# Editing a two-helix minibinder against a SocA-like Panacea domain

The starting design was a 63-residue minibinder that laid two helices against its target, an antitoxin SocA-like Panacea domain-containing protein from the TACK group.

Target sequence: MILSFNMGGRATISLRDIVAYLLYKHKCLHPYRISRILVLANWRALEESGEPIVRFSIEGFEAGFTIPEIASIKEAARRGEEKCVRPNEEEKCLEYVCNEPPKIPRKHAEILEKVMEEVRGLDDASLNRLVIRDPRYKPLLERGGF

Starting binder: NKIEELLERIERYAEQYLKAAMRIFDKAMEKNSGSSKEEAKSQLEDLLDDFLLAVKVEIKKLQ

Modelled complex:
């Protein structure tokens, strides 16, 4: 089993750990796609357990958004401050460059993989529509995040 | 009137974008550091790309 295990049962998962997991498993992902995957994953987690996988902020409008914390990770990676995440400027994505698999709870990994399967083959516009057309999007935008 | 409806949506998106951009800028000025300004610039550029895509989608509906 490559996935990390949460030994404490109450351990706080960071956004960095979730992003690293996605990049380890699914390679080169643009922050635009990462942001949509995270929203979809949190909505699924809320449906299944009443809690999001990870909390983050949202800035945007009714037809698009960014996650400030993802921009922070991207810029830190550009500055060489992220240990395992690097930008790939040619492919316009982020990538995971460490050998060790990121450690996240199995339950979170399962939710993320379900979302990745749902969005397989969707281009960026279709992925965005999947998020912004969901009735949960407008309240999320008004709240400013999870 | 499809054109009028499209223009109303684009105007609404622009107003919402401006408010979000102002929040991003205000937060960066509050921290007043080089890295917070770089992160804000990155956020604003990303959000602008989202706005432009949304406008392109609306224009395509005129077909």
């Amino acid at each position: 089993m490559i996935l990390s295990f949460n030994m404490g049962g109450r351990a706080t998962i960071s956004l960095r750990d979730i992003v690293a997991y996605l990049l380890y498993k699914h390679k080169c992902l643009h922050p635009y796609r990462i942001s949509r995957i995270l929203v979809l994953a949190n909505w699924r987690a809320l449906e299944e357990s009443g809690e999001p996988i990870v909390r983050f902020s949202i800035e945007g409008f009714e037809a698009g958004f960014t996650i400030p914390e993802i921009a922070s990770i991207k810029e830190a990676a550009r500055r060489g401050e992220e240990k395992c995440v690097r930008p790939n400027e040619e492919e316009k994505c982020l990538e995971y460059v460490c050998n060790e698999p990121p450690k996240i709870p199995r339950k979170h990994a399962e939710i993320l993989e379900k979302v990745m399967e749902e969005v397989r083959g969707l281009d960026d516009a279709s992925l965005n529509r999947l998020v912004i057309r969901d009735p949960r999007y407008k309240p999320l935008l008004e709240r400013g995040g999870f | 009137n499809k054109i009028e409806e499209l223009l109303e949506r684009i105007e609404r998106y622009a107003e919402q974008y401006l408010k979000a951009a102002m929040r991003i800028f205000d937060k960066a000025m509050e921290k007043n550091s080089g890295s917070s300004k770089e992160e804000a610039k990155s956020q604003l550029e990303d959000l602008l790309d989202d706005f432009l895509l949304a406008v392109k989608v609306e224009i395509k509906k005129l077909q």

Helix 1 followed a target strand and loop from Glu59 to Ala63. Helix 2 covered target Phe61 with Leu47, Phe51 and Ala54, and reached target Arg36, Lys74 and Arg79 with acidic side chains. All structures and outcomes here were computed rather than measured, and real binding may differ.

Each mutant was built on the current lead, the best design up to that point, and compared with it. Edited positions always belong to the binder.

## Tyr13 to Ser and Gln16 to Glu

For this mutant, predicted binding was lower. Tyr13 had rested on target Phe61, Glu62 and Ala63, whereas serine offered only a hydrogen bond to Glu62. Glu16 lost glutamine's hydrogen bonds to that same residue, plausibly because a carboxylate cannot donate them.

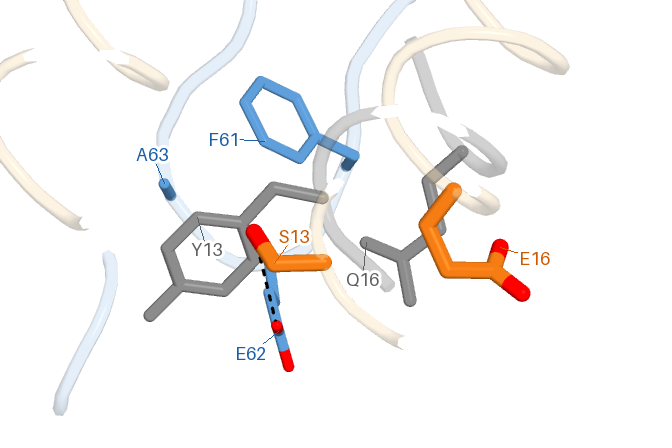
Tyr13 to Ser and Gln16 to Glu beside target Phe61, Glu62 and Ala63, with old side chains gray, new ones orange and target residues blue. In every panel, a dashed line is a polar contact in that particular model; the text follows the consensus of the predictions, so the two can differ.

## Glu39 to Tyr and Asp50 to Phe

With Tyr39 and Phe50 in place, binding was expected to be much poorer. The edits removed salt bridges to target Arg79 and Arg36, respectively. Phe50 touched more of the target than aspartate had, but its ring may have been too bulky there.

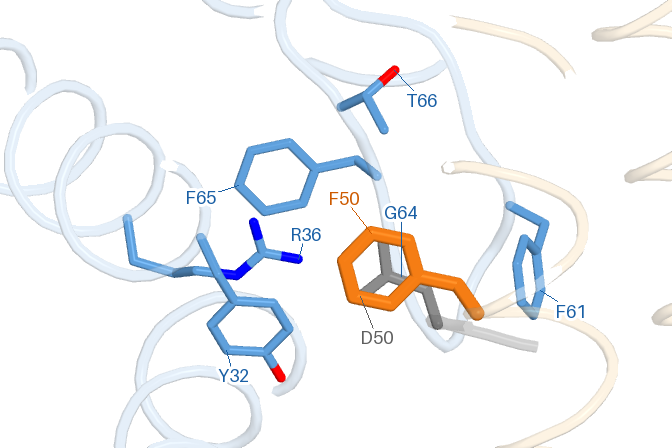
Asp50 to Phe among target Tyr32, Arg36, Phe61 and Phe65.

## Lys27 to Arg and Glu39 to Asp

This mutant was predicted to bind more tightly and became the current lead. Arg27 kept the salt bridge to target Glu59, and Asp39 kept the bonds to target Ser72 and Arg79. The shorter acid no longer lay against target Glu75, which may have eased repulsion.

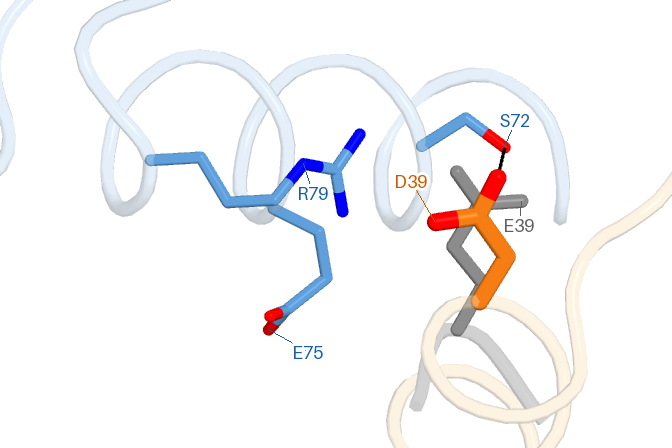
Glu39 to Asp near target Ser72, Glu75 and Arg79.

## Ser42 to Asp and Leu53 to Met

For Asp42 with Met53, modelled binding was far lower. Ser42 had hydrogen-bonded to target Lys74 and Glu75. Aspartate formed salt bridges with target Lys74 and Arg78 but brought negative charge close to Glu75, a likely cost. Met53 also lost leucine's contact with target Tyr32.

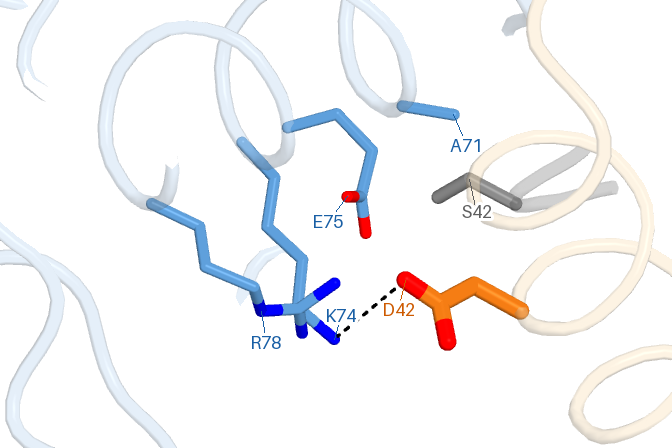
Ser42 to Asp near target Lys74, Glu75 and Arg78.

## Gln16 to Tyr and Ala20 to Tyr

With both tyrosines, binding was likely to be far poorer. The mutant could not be placed reliably on the target, so its contacts were unknown. Gln16 and Ala20 had sat against target Gly60 to Glu62, where there may have been no room for two rings.

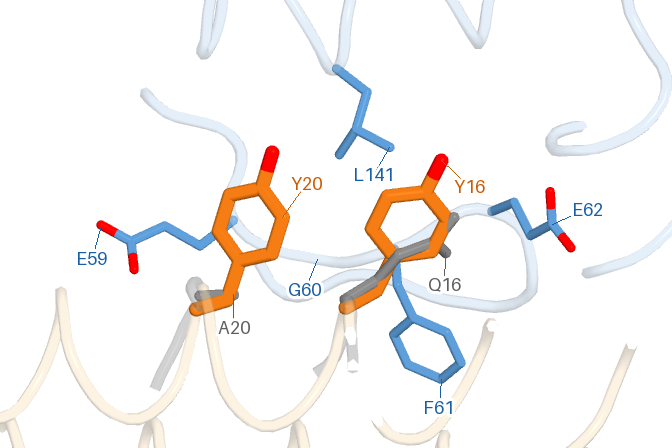
Gln16 to Tyr and Ala20 to Tyr with target Glu59, Gly60, Phe61 and Glu62.

## Ser35 to Arg and Asp50 to Val

This mutant was predicted to bind more tightly and took over as the current lead. Where serine had made no lasting contact, Arg35 hydrogen-bonded to the backbone of target Pro68. Val50 gave up the salt bridge to target Arg36 and nestled against Tyr32, Phe61, Gly64 and Phe65. That aromatic patch may suit a compact nonpolar group, though either edit could have supplied the gain.

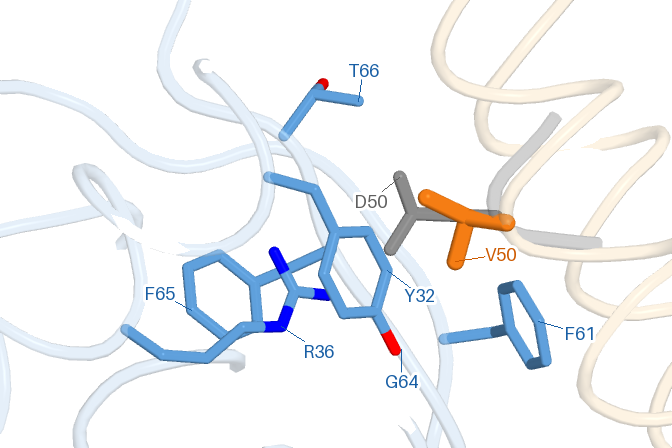
Asp50 to Val among target Tyr32, Arg36, Phe61, Gly64 and Phe65.

## Gln16 to Asn and Ile24 to Arg

For this pair, predicted binding was much lower. Asn16 still bonded to the side chain of target Glu62 but, probably being too short, missed its backbone. Arg24 replaced isoleucine's packing on target Glu59 with a salt bridge, while binder Arg23 lost its own bridge there.

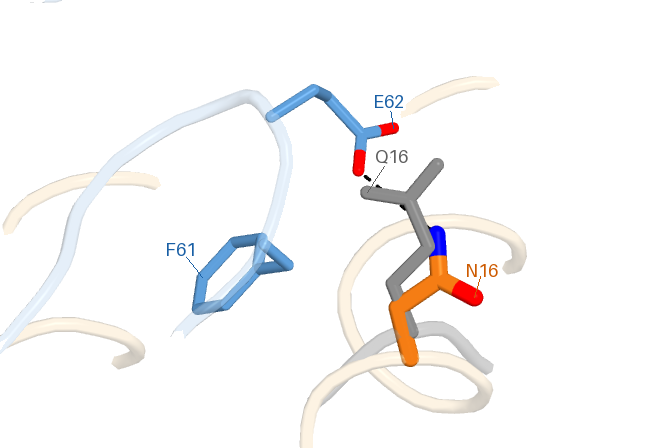
Gln16 to Asn beside target Phe61 and Glu62.

## Arg12 to Glu and Arg23 to Gln

With both arginines replaced, binding was expected to be comparable, and the current lead stayed. Their respective salt bridges to target Glu62 and Glu59 disappeared, although binder Arg35 picked up Glu59. Such surface ion pairs may add little because water competes for them.

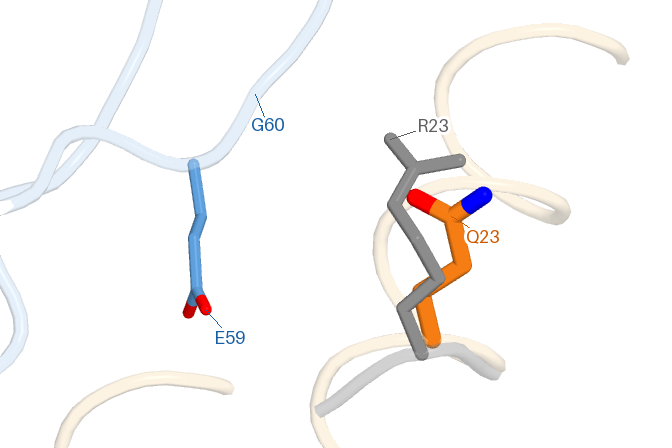
Arg23 to Gln near target Glu59 and Gly60.

## Arg27 to Glu and Asp39 to Ala

This mutant was predicted to bind about as tightly as the current lead. Glu27 let go of target Glu59, and Ala39 lost the bonds to target Ser72 and Arg79. These polar links also appeared dispensable.

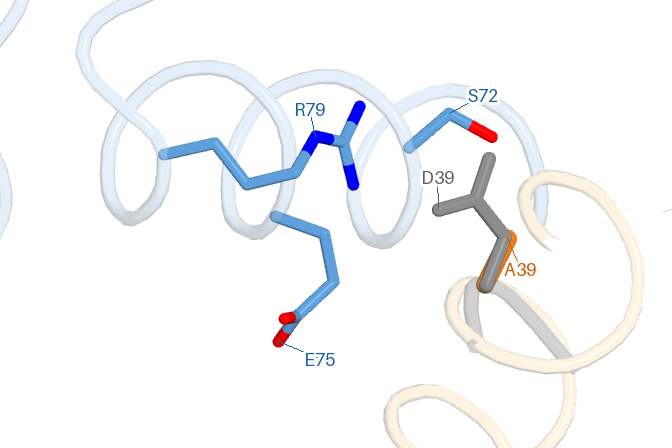
Asp39 to Ala near target Ser72, Glu75 and Arg79.

## Lys31 to Glu and Arg35 to Lys

For Glu31 with Lys35, modelled binding held steady. Position 31 stayed clear of the target with either charge. Lys35 exchanged arginine's hold on target Pro68 for a salt bridge to target Glu81, apparently an even trade.

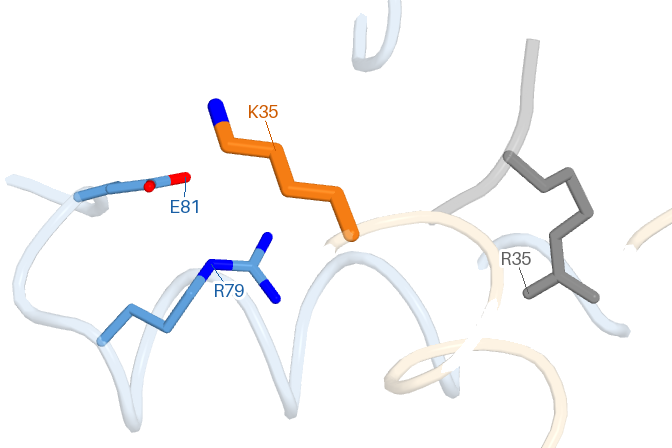
Arg35 to Lys near target Arg79 and Glu81, with the old binder laid onto the new pose.

## Ser42 to Ile and Ala54 to Met

With Ile42 and Met54, binding was likely to be much poorer. Isoleucine pressed on target Ala71 and Glu75 without serine's hydrogen bonds, and methionine extended beyond target Phe61 to Ala63. The binder shifted and its Gln16 lost a hydrogen bond to target Glu62, suggesting that the added bulk disturbed the fit.

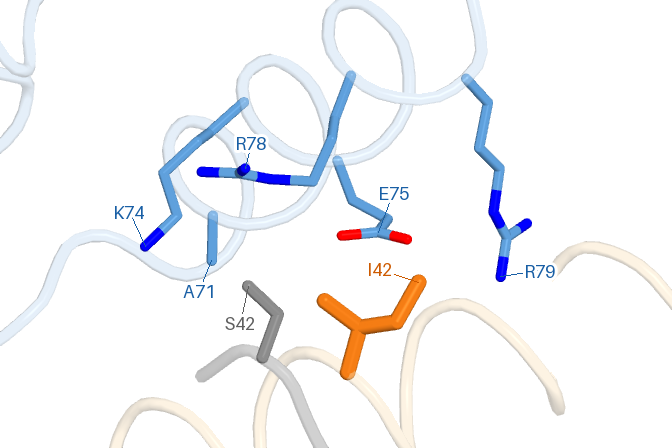
Ser42 to Ile near target Ala71, Lys74 and Glu75.

## Arg23 to Tyr and Arg35 to Lys

This mutant was expected to bind about as tightly as the current lead. Tyr23 stayed against target Glu59 without the salt bridge, again suggesting that the charge was optional. Lys35 once more left target Pro68 for Glu81.

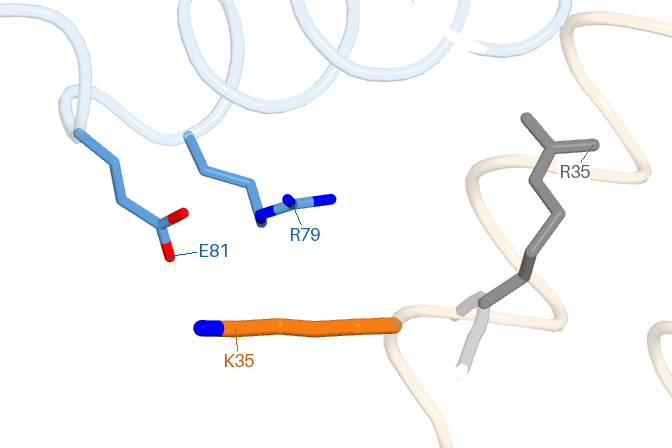
Arg35 to Lys beside target Arg79 and Glu81, with the earlier binder overlaid on the new pose.

## Arg27 to Lys and Arg35 to Lys

For the two lysines, predicted binding was essentially unchanged. Lys27 preserved the salt bridge to target Glu59, while Lys35 paired with target Glu81 at the price of approaching the positive Arg79.

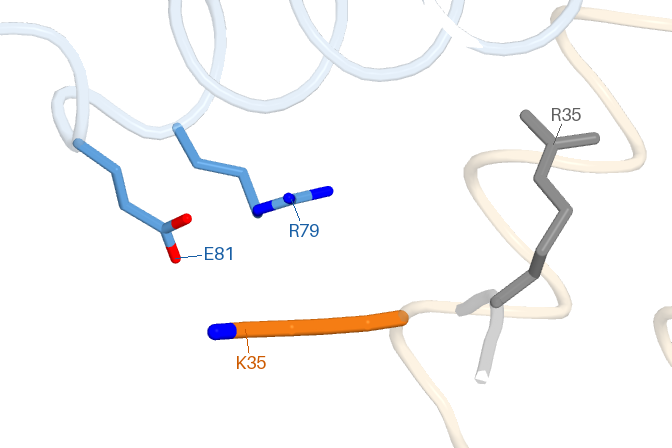
Arg35 to Lys with target Arg79 and Glu81, the old binder superimposed on the new pose.

## Ser42 to Ala and Asp46 to Pro

With Ala42 and Pro46, binding was likely to be comparable. Alanine still touched target Glu75 without serine's hydrogen bonds, so small size may matter more than the hydroxyl. Proline dropped the salt bridge to target Lys74 and, although it usually strains a helix, showed no clear penalty.

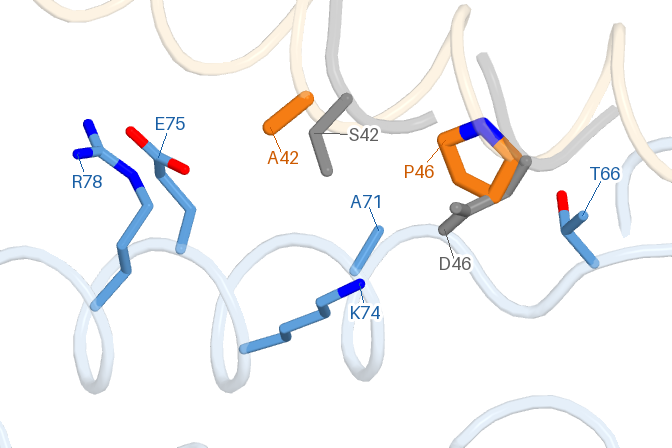
Ser42 to Ala and Asp46 to Pro near target Thr66, Ala71, Lys74 and Glu75.

## Ala20 to Met and Phe51 to Trp

This mutant was predicted to bind less tightly than the current lead. Met20 still lay on target Glu59 and Gly60, and Trp51 on target Phe61, so both added bulk without new partners. Binder Arg23 and Ile24 lost contacts with Glu59.

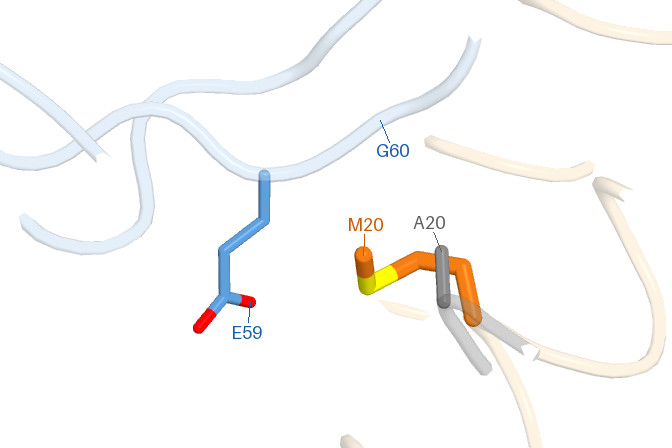
Ala20 to Met over target Glu59 and Gly60.

## Asp46 to Glu and Leu47 to Ile

For these conservative edits, modelled binding was steady. Glu46 touched target Ala71 instead of pairing with Lys74. Ile47 kept leucine's contacts with target Phe61 and Thr66, as might be expected of a similarly sized hydrophobic residue.

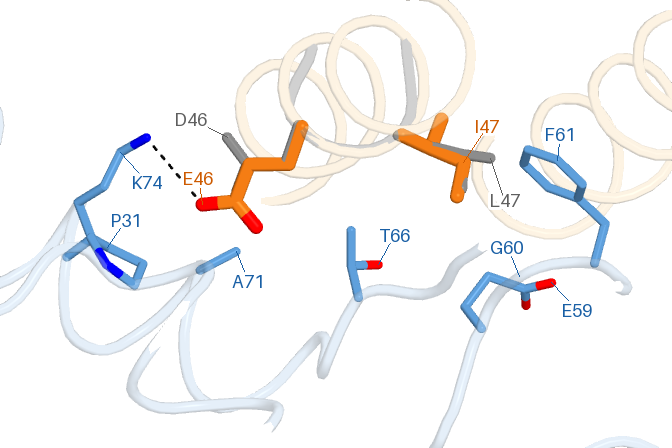
Asp46 to Glu and Leu47 to Ile near target Phe61, Thr66, Ala71 and Lys74.

## Ala20 to Met and Leu53 to Val

With Met20 and Val53, binding was expected to be comparable. Methionine now also reached target Phe61, and valine kept target Tyr32 while adding Ala125. Since Met20 was tolerated here, Trp51 became the likelier cause of the earlier decline.

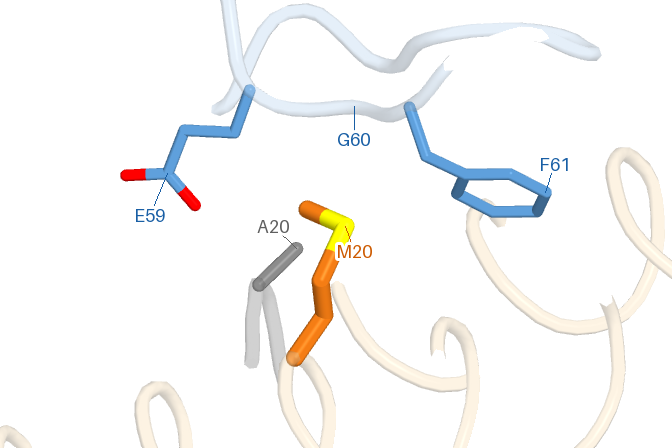
Ala20 to Met over target Glu59, Gly60 and Phe61.

## Gln43 to Asn and Asp46 to Gln

This mutant was predicted to bind more tightly and became the current lead. Asn43 retained the hydrogen bond to target Thr66 and the contacts with Pro68 and Ala71. Gln46 gave up the salt bridge to target Lys74 and only grazed the surface, while binder Leu47 regained target Phe65. These contacts did not clearly explain the gain.

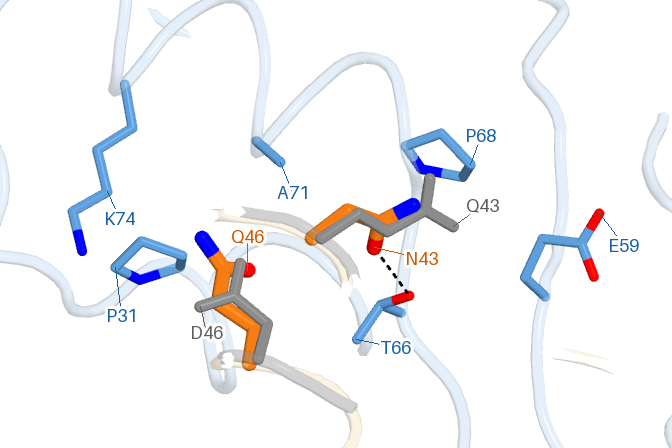
Gln43 to Asn and Asp46 to Gln near target Thr66, Pro68, Ala71 and Lys74.

## Arg35 to Ile and Val50 to Ala

For Ile35 with Ala50, predicted binding was steady, so neither was kept. Isoleucine touched target Phe5, shedding both the salt bridge to Glu81 and the repulsion from Arg79. Ala50 kept only target Gly64, suggesting that valine's aromatic contacts were not essential.

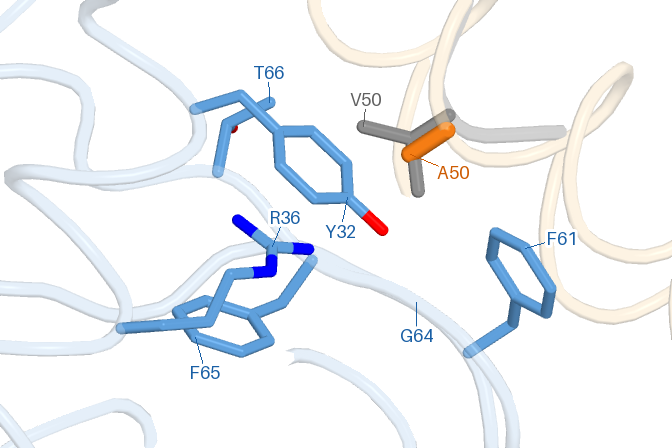
Val50 to Ala among target Tyr32, Phe61, Gly64 and Phe65.

## The final design

The best design carried Lys27 to Arg, Ser35 to Arg, Glu39 to Asp, Gln43 to Asn, Asp46 to Gln and Asp50 to Val. It was predicted to bind far better than the start, with a confidently modelled interface.

Final binder: NKIEELLERIERYAEQYLKAAMRIFDRAMEKNSGRSKEDAKSNLEQLLDVFLLAVKVEIKKLQ

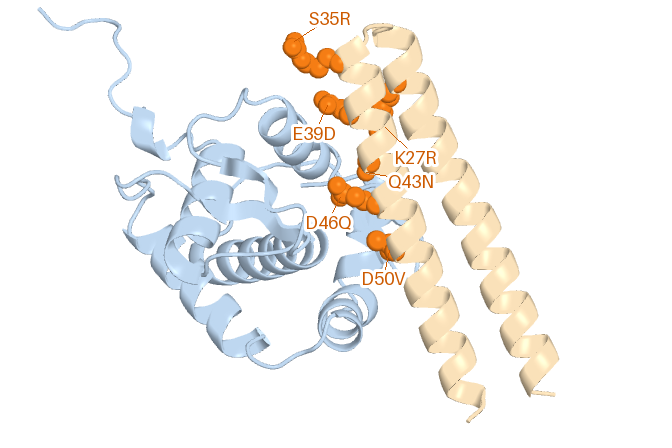
The final complex, with the target pale blue, the binder pale orange and side chains that differ from the start as orange spheres.

## What this target wants from a binder

Because edits came in pairs, preferences at single positions remain inferences. The predictions favored enclosing target Phe61 with binder Tyr13, Phe51, Ala54 and a leucine or isoleucine at 47. They also favored Gln16, which bonded to both the backbone and side chain of target Glu62; every mutant that replaced it fared worse.

On helix 2, they favored valine or alanine at 50, serine or alanine at 42, and the neutral amides Asn43 and Gln46 together. The charged residues at binder positions 12, 23, 27, 35 and 39 could be replaced with little predicted cost, and new salt bridges did not guarantee a gain.

Above all, the predictions argued against crowding the interface. Paired tyrosines at 16 and 20, Phe50, Trp51, Met54, and isoleucine or aspartate at 42 appeared only in mutants expected to bind more weakly.